# Designing a minibinder against a bacterial aminotransferase-fold enzyme

The target is an aminotransferase class I/II-fold pyridoxal phosphate-dependent enzyme from Pseudomonadota.

Target sequence: MIATRTTLSQQLTALGFEVLPSAANFIFVRHPAHDAASLAAELRAHSIIVRHFRQPRIEQYLRISIGSDAECAALVQVLTERVGA

Starting binder: SEFKLSEKEQEKLGKKILKIAKSSKSKEDTTERVAKAIKNNPDFMRLLMQLLADDFLSDEQEEVEDLLLDAVNAPDELLDNFFSMIAEMGKQ

Computed backbone of the complex, before any changes:
Amino acid sequence: MIATRTTLSQQLTALGFEVLPSAANFIFVRHPAHDAASLAAELRAHSIIVRHFRQPRIEQYLRISIGSDAECAALVQVLTERVGA
Amino acid sequence: SEFKLSEKEQEKLGKKILKIAKSSKSKEDTTERVAKAIKNNPDFMRLLMQLLADDFLSDEQEEVEDLLLDAVNAPDELLDNFFSMIAEMGKQ
């Protein structure tokens, strides 16, 4: 869990995400150049579910559950293609 | 622990939030009253953190979470506290 969370956070930071400090079983992330609802829709199109919020001051954050290493790698792969190009 | 509410405590607090929503005159009134509840009892913010940590929420729990998020979204103090508690969550 901790090593997986740290690796995921580092990978998302490398893609330009802002990753909030967290000791929980999830992380909060946002990307200044990409809309959270659009990213959530792209992930859902690849069968990856993250939580997105409608409240205006929170809406650009995604809540990403820390799953297995394979689940996290799949998530990073989708986001790399969408934002890292 | 400081961040952990029992299942019974979570249910009791959730019912209080739903009661506010049902008795309020408007969405704005609900948000103001829930924000006051959070300011007066830190267990409501703990409830929100535990709801955020749960991958599977009932429809009722989703409504409670949404009402709490509406309330923390408005004032800077509660929004700052919300993000600070995410960082502290799970350290216990």

All structures and binding outcomes here are computed predictions, and none comes from an assay.

## Design 1

How does a binder with aspartate in place of Leu79 compare with the reference, initially the starting design?

Prediction: It is expected to bind far more weakly. Leu79, in helix 5, rests against the target's Arg57 and Ile58, whereas aspartate only grazes Arg57. Nonpolar contact seems more useful here than an opposite charge.

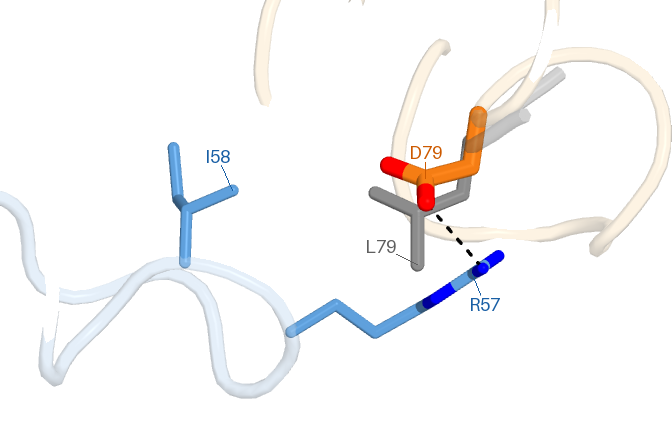
Aspartate (orange) in place of Leu79 (gray), with target residues Arg57 and Ile58 (blue). In every panel, a dashed line is a polar contact in that particular model; the description keeps to bonds found in a majority of the models.

## Design 2

If you try methionine in place of the binder's Asp55, what would you anticipate?

Prediction: A steep decline in modelled binding. This loop aspartate forms a salt bridge with the target's Arg63 and a hydrogen bond to its Ser65. Methionine is ill suited to either, which may explain why no reliable complex emerges.

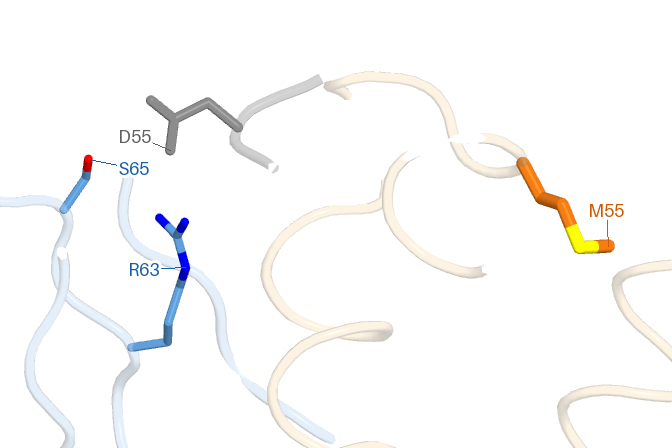
Methionine in place of Asp55, with target residues Arg63 and Ser65.

## Design 3

In the model, does isoleucine in place of the binder's Ala87 tighten or loosen the complex?

Prediction: Neither; computed binding is about the same. Alanine in helix 5 sits against the target's Pro21, which the larger isoleucine only brushes. The reference keeps alanine.

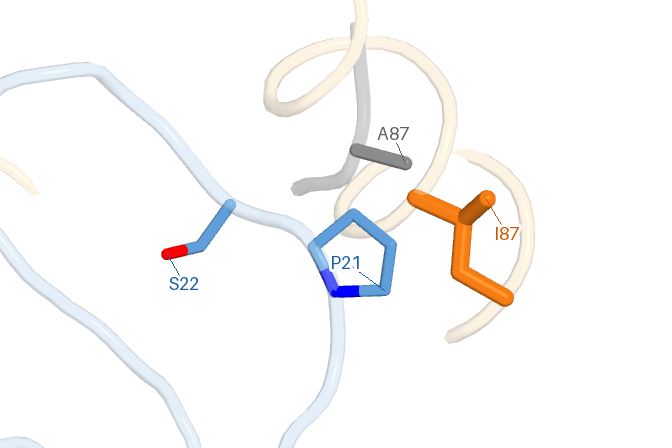
Isoleucine in place of Ala87, with target residues Pro21 and Ser22.

## Design 4

Would you expect phenylalanine in place of the binder's Leu52 to destabilise the complex?

Prediction: No, the modelled complex is stabilised, and this design becomes the reference. The helix 3 position still contacts the target's Phe26 and Phe53, keeps its backbone hydrogen bond to Arg63, and now reaches Phe28. A larger ring probably suits these aromatic strand residues, although some contacts go, including that of binder Phe82 with target Phe28.

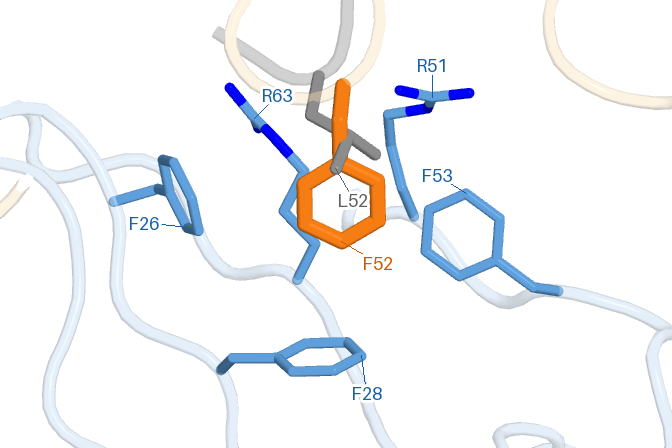
Phenylalanine in place of Leu52, with target residues Phe26, Phe28, Phe53 and Arg63.

## Design 5

Would lysine in place of the binder's Leu69, valine in place of Ala87 and glutamate in place of Gly90 disrupt binding?

Prediction: Yes, predicted binding is severely disrupted, with no dependable bound arrangement. In the reference, Leu69 of helix 4 meets the target's Phe53, Gln55 and Ile58. A charge there could be costly, but the replacements near target Pro21 and Ser22 may also contribute.

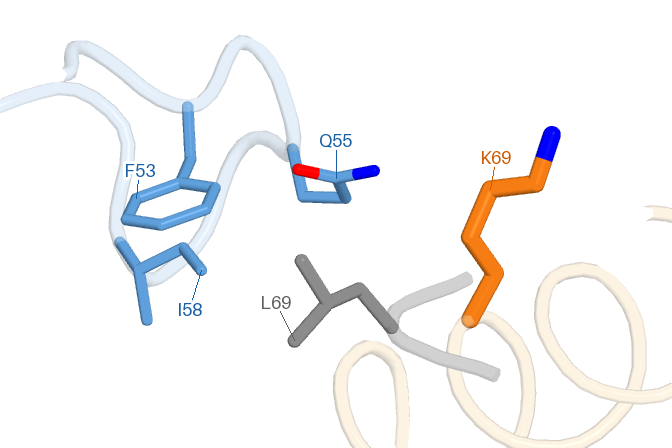
Lysine in place of Leu69, with target residues Phe53, Gln55 and Ile58.

## Design 6

Does histidine in place of the binder's Asp66 do anything to binding?

Prediction: Not really, it is computed to be neutral and is not kept. This helix 4 position still hydrogen-bonds to the target's Gln55. Both it and binder Asp70 lose their salt bridges to target Arg54, suggesting that those are dispensable.

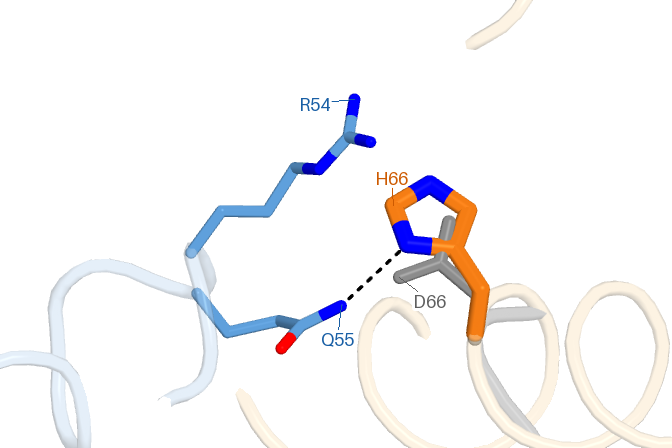
Histidine in place of Asp66, with target residues Arg54 and Gln55.

## Design 7

How does the binder fare with tyrosine in place of Ala53, glutamine in place of both Asp55 and Asp66, and serine in place of Asn73?

Prediction: It is expected to bind much more weakly than the reference. Position 53 loses its backbone hydrogen bonds to the target's Asn25 and Arg63, and Gln55 leaves target Arg63 and Ser65 to lie against Phe26. The binder's Ser73 retains less contact with target Arg57, while its Gln66 hydrogen-bonds to target Arg54 and Gln55. The losses around Arg63 are a plausible cause, but no replacement is isolated.

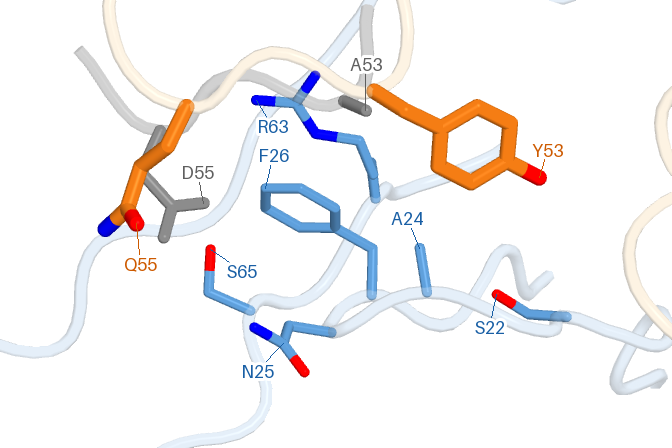
Tyrosine in place of Ala53 and glutamine in place of Asp55, with target residues Asn25, Phe26, Arg63 and Ser65.

## Design 8

What would you anticipate from tryptophan in place of the binder's Ala53 and Asp76, plus phenylalanine in place of Ile86?

Prediction: A large decline in computed binding, with no trustworthy placement of the binder. In the reference, Ala53 and Ile86 both touch the target's Phe26, and Asp76 pairs with target Arg57. The bulky rings may crowd the interface, though their separate effects are unknown.

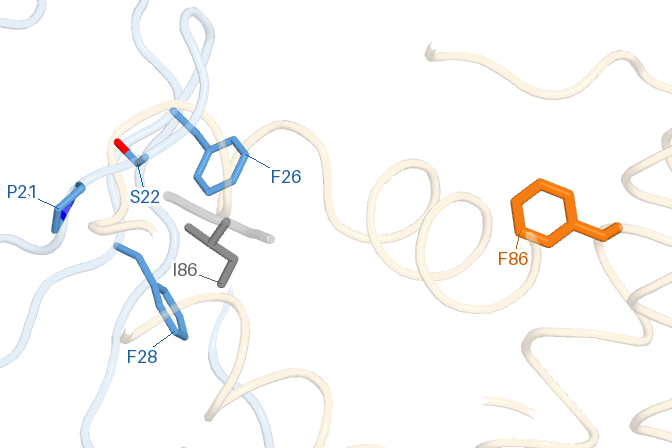
Phenylalanine in place of Ile86, with target residues Ser22, Phe26 and Phe28.

## Design 9

Does the modelled complex tighten or loosen with aspartate in place of the binder's Phe52, glutamate in place of Phe83, glutamine in place of Ala87 and isoleucine in place of Met89?

Prediction: It loosens greatly in the model, leaving the binding mode uncertain. The binder's Phe52 covers the target's phenylalanines, and its Phe83 lies against target Leu20, Phe28, Ile58 and Tyr61. Acids are costly to bury on such a nonpolar surface, a likely factor among these simultaneous changes.

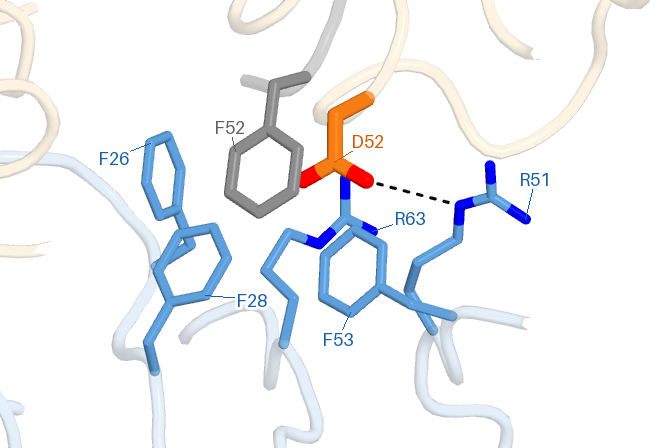
Aspartate in place of Phe52, with target residues Phe26, Phe28 and Phe53.

## Design 10

Would you expect glutamate in place of the binder's Asp66 to destabilise the complex?

Prediction: No, predicted stability stays about the same. The longer acid preserves the salt bridge to the target's Arg54 and a hydrogen bond to its Gln55, so length seems to matter little. The reference stands.

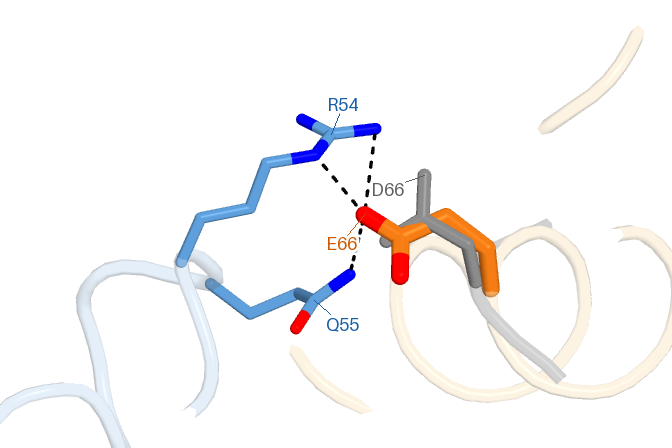
Glutamate in place of Asp66, with target residues Arg54 and Gln55.

## Design 11

Would glutamine in place of the binder's Leu57, methionine in place of Leu69 and glycine in place of Asn73 disrupt binding?

Prediction: Yes, modelled binding weakens. The binder's Gln57 gains a hydrogen bond to target Arg51, and Met69 keeps leucine's partners. However, Gly73 gives up asparagine's hydrogen bonds to target Arg57, and binder Asp66 loses bonds to target Arg54 and Gln55. Together the losses appear to outweigh the gains.

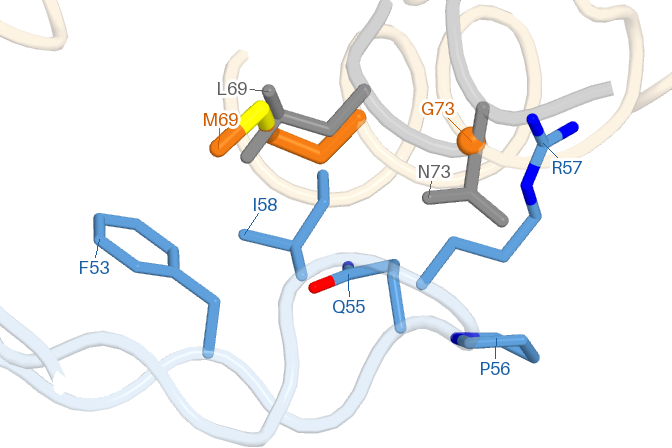
Methionine in place of Leu69 and glycine in place of Asn73, with target residues Phe53, Gln55, Arg57 and Ile58.

## Design 12

Does tyrosine in place of the binder's Asp55 affect binding at all?

Prediction: Yes, it is expected to weaken it sharply, and no convincing complex forms. The ring is probably too large for the polar site where aspartate meets the target's Arg63 and Ser65.

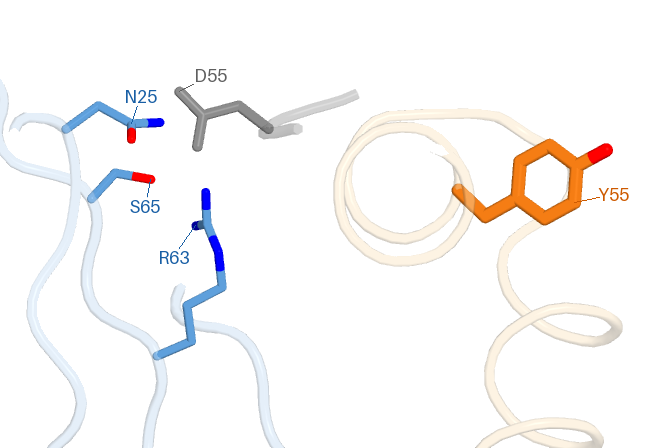
Tyrosine in place of Asp55, with target residues Asn25, Arg63 and Ser65.

## Design 13

How does a binder with valine in place of Gly90 compare with the reference?

Prediction: It binds far more weakly in the model, with no well-defined position on the target. The loop glycine makes a backbone-to-backbone hydrogen bond with the target's Ser22. A branched side chain may hinder that close approach or the loop shape it requires.

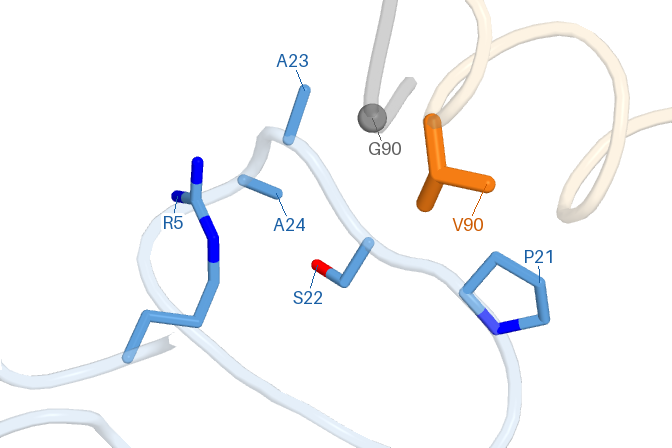
Valine in place of Gly90, with target residues Pro21, Ser22, Ala23 and Ala24.

## Design 14

If you try tyrosine in place of the binder's Lys4, isoleucine in place of Leu51 and proline in place of Ala87, what would you anticipate?

Prediction: An improvement in computed binding, and all three enter the reference. Position 4 still has no lasting target contact, position 51 still skims target Arg51, and Pro87 meets target Pro21 as alanine does. These contacts do not explain the gain.

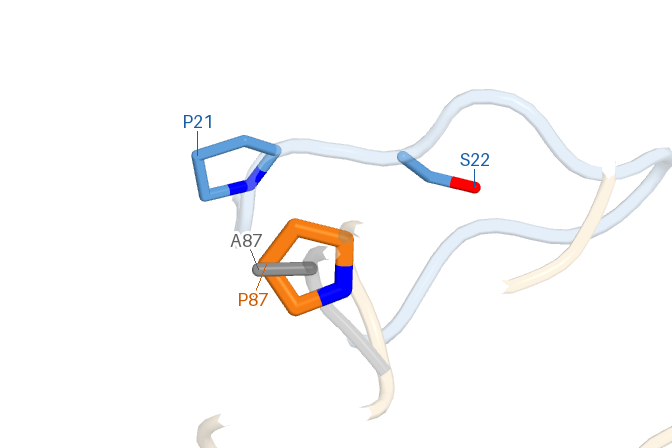
Proline in place of Ala87, with target residues Pro21 and Ser22.

## Design 15

Does the complex tighten or loosen with glutamate in place of the binder's Phe52, histidine in place of Leu69, tyrosine in place of Asp70 and tryptophan in place of Asn73?

Prediction: The modelled complex loosens drastically, and its geometry is unreliable. The original residues cover the target's phenylalanines and bond to its loop at Arg54, Gln55 and Arg57. Charge on the former and bulk against the latter could both hurt.

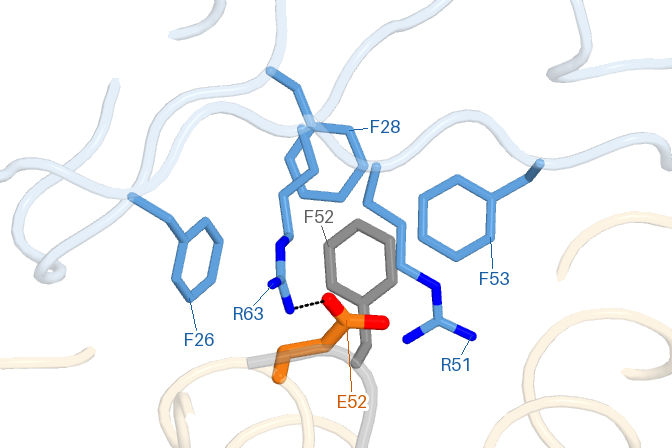
Glutamate in place of Phe52, with target residues Phe26, Phe28 and Phe53.

## Design 16

Would you expect leucine in place of the binder's Ile51, methionine in place of Glu65, histidine in place of Asp66 and aspartate in place of Pro75 to destabilise the complex?

Prediction: No, it is predicted to be stabilised, making this the reference. In helix 4, position 65 trades a salt bridge with target Arg51 for nonpolar contact with target Phe53, while binder Glu62 takes over the bridge. His66 leans on target Arg54 and hydrogen-bonds to Gln55; positions 51 and 75 have little or no contact. Extra cover for Phe53 may help, but no replacement can be credited alone.

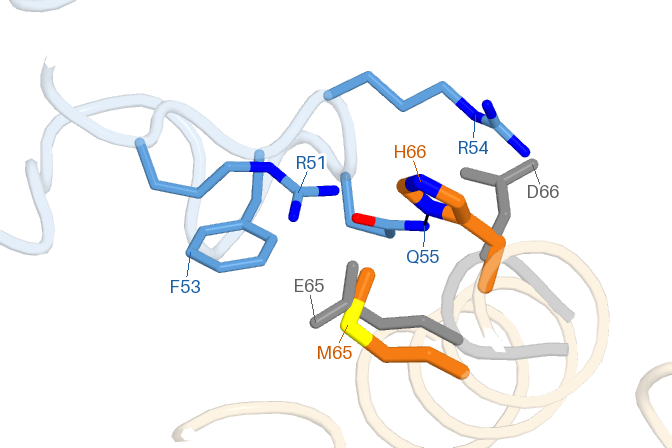
Methionine in place of Glu65 and histidine in place of Asp66, with target residues Arg51, Phe53, Arg54 and Gln55.

## Design 17

Would methionine in place of the binder's Asp70, leucine in place of Ile86, and isoleucine in place of both Pro87 and Gly90 disrupt binding?

Prediction: Yes, computed binding falls steeply. Ile90 gains contact with the target's Pro21 and Ser22, but binder Met89 loses its backbone hydrogen bonds to target Ala23 and Ala24. Position 70 also loses its hydrogen bond to target Gln55. Bulk at 90 is a reasonable suspect, given the valine result.

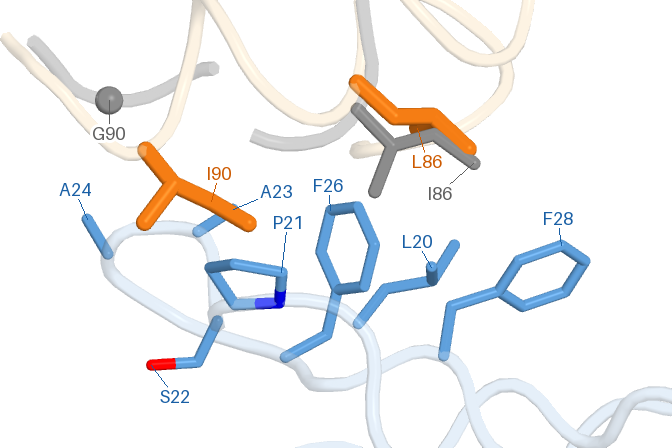
Leucine in place of Ile86 and isoleucine in place of Gly90, with target residues Pro21, Ser22, Phe26 and Phe28.

## Design 18

Does asparagine in place of the binder's Asp55 do anything to binding?

Prediction: Not really, it is neutral in the model, so aspartate stays. Asparagine forgoes the salt bridge yet hydrogen-bonds to the target's Arg63 and Ser65. Set beside methionine and tyrosine, this suggests that compact shape and hydrogen bonding matter more than charge.

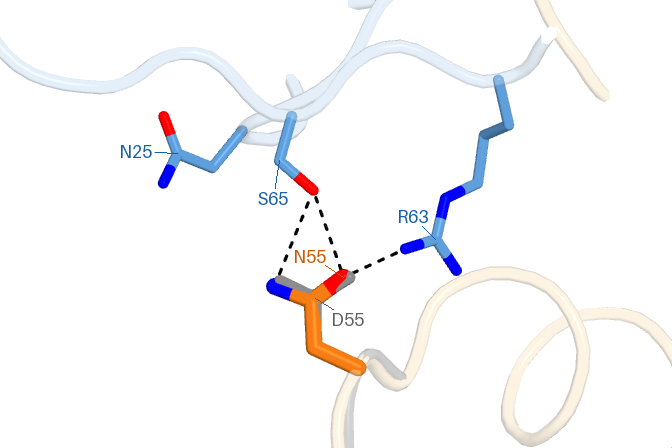
Asparagine in place of Asp55, with target residues Asn25, Arg63 and Ser65.

## Design 19

How does a binder with aspartate in place of His66 compare with the reference?

Prediction: It is expected to bind about equally well, and histidine remains. Aspartate restores the salt bridge to the target's Arg54 without evident benefit. The reversal also suggests that histidine is not behind the gain in design 16.

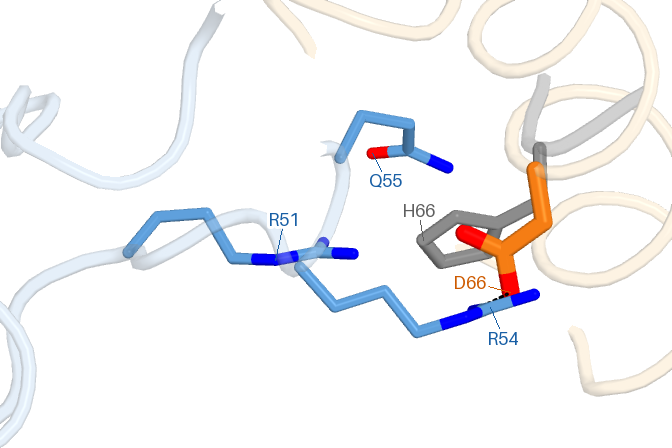
Aspartate in place of His66, with target residues Arg51, Arg54 and Gln55.

## What does this target want from a binder?

The best overall is design 16, predicted to bind far better than the start: SEFYLSEKEQEKLGKKILKIAKSSKSKEDTTERVAKAIKNNPDFMRLLMQLFADDFLSDEQEEVMHLLLDAVNADDELLDNFFSMIPEMGKQ

It carries forward Tyr4, Phe52, Met65, His66, Asp75 and Pro87.

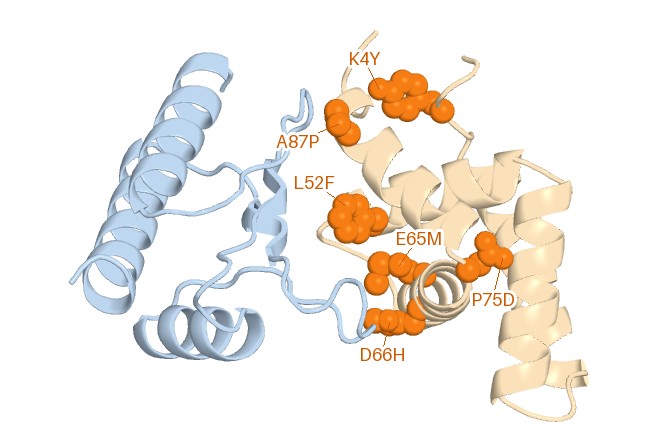
The final complex, with the target pale blue, the binder pale orange and side chains that differ from the start as orange spheres.

The predictions favor nonpolar cover for the target's Phe26, Phe28, Phe53 and their surroundings. Phenylalanine at binder position 52 is the only replacement shown to help by itself, and the binder's Met65, Leu69, Leu79, Phe83 and Ile86 extend that surface.

Around it, they favor a short polar residue, aspartate or asparagine, at position 55, facing target Arg63 and Ser65. Glycine is preferred at 90, and asparagine at 73 appears useful against target Arg57, though it is only changed in combination. Position 66 accepts aspartate, glutamate or histidine.

They disfavor aspartate at 79, larger side chains at 55 and branched ones at 90. Combined replacements also argue, less firmly, against charge at 52 or 69 and large rings at 53.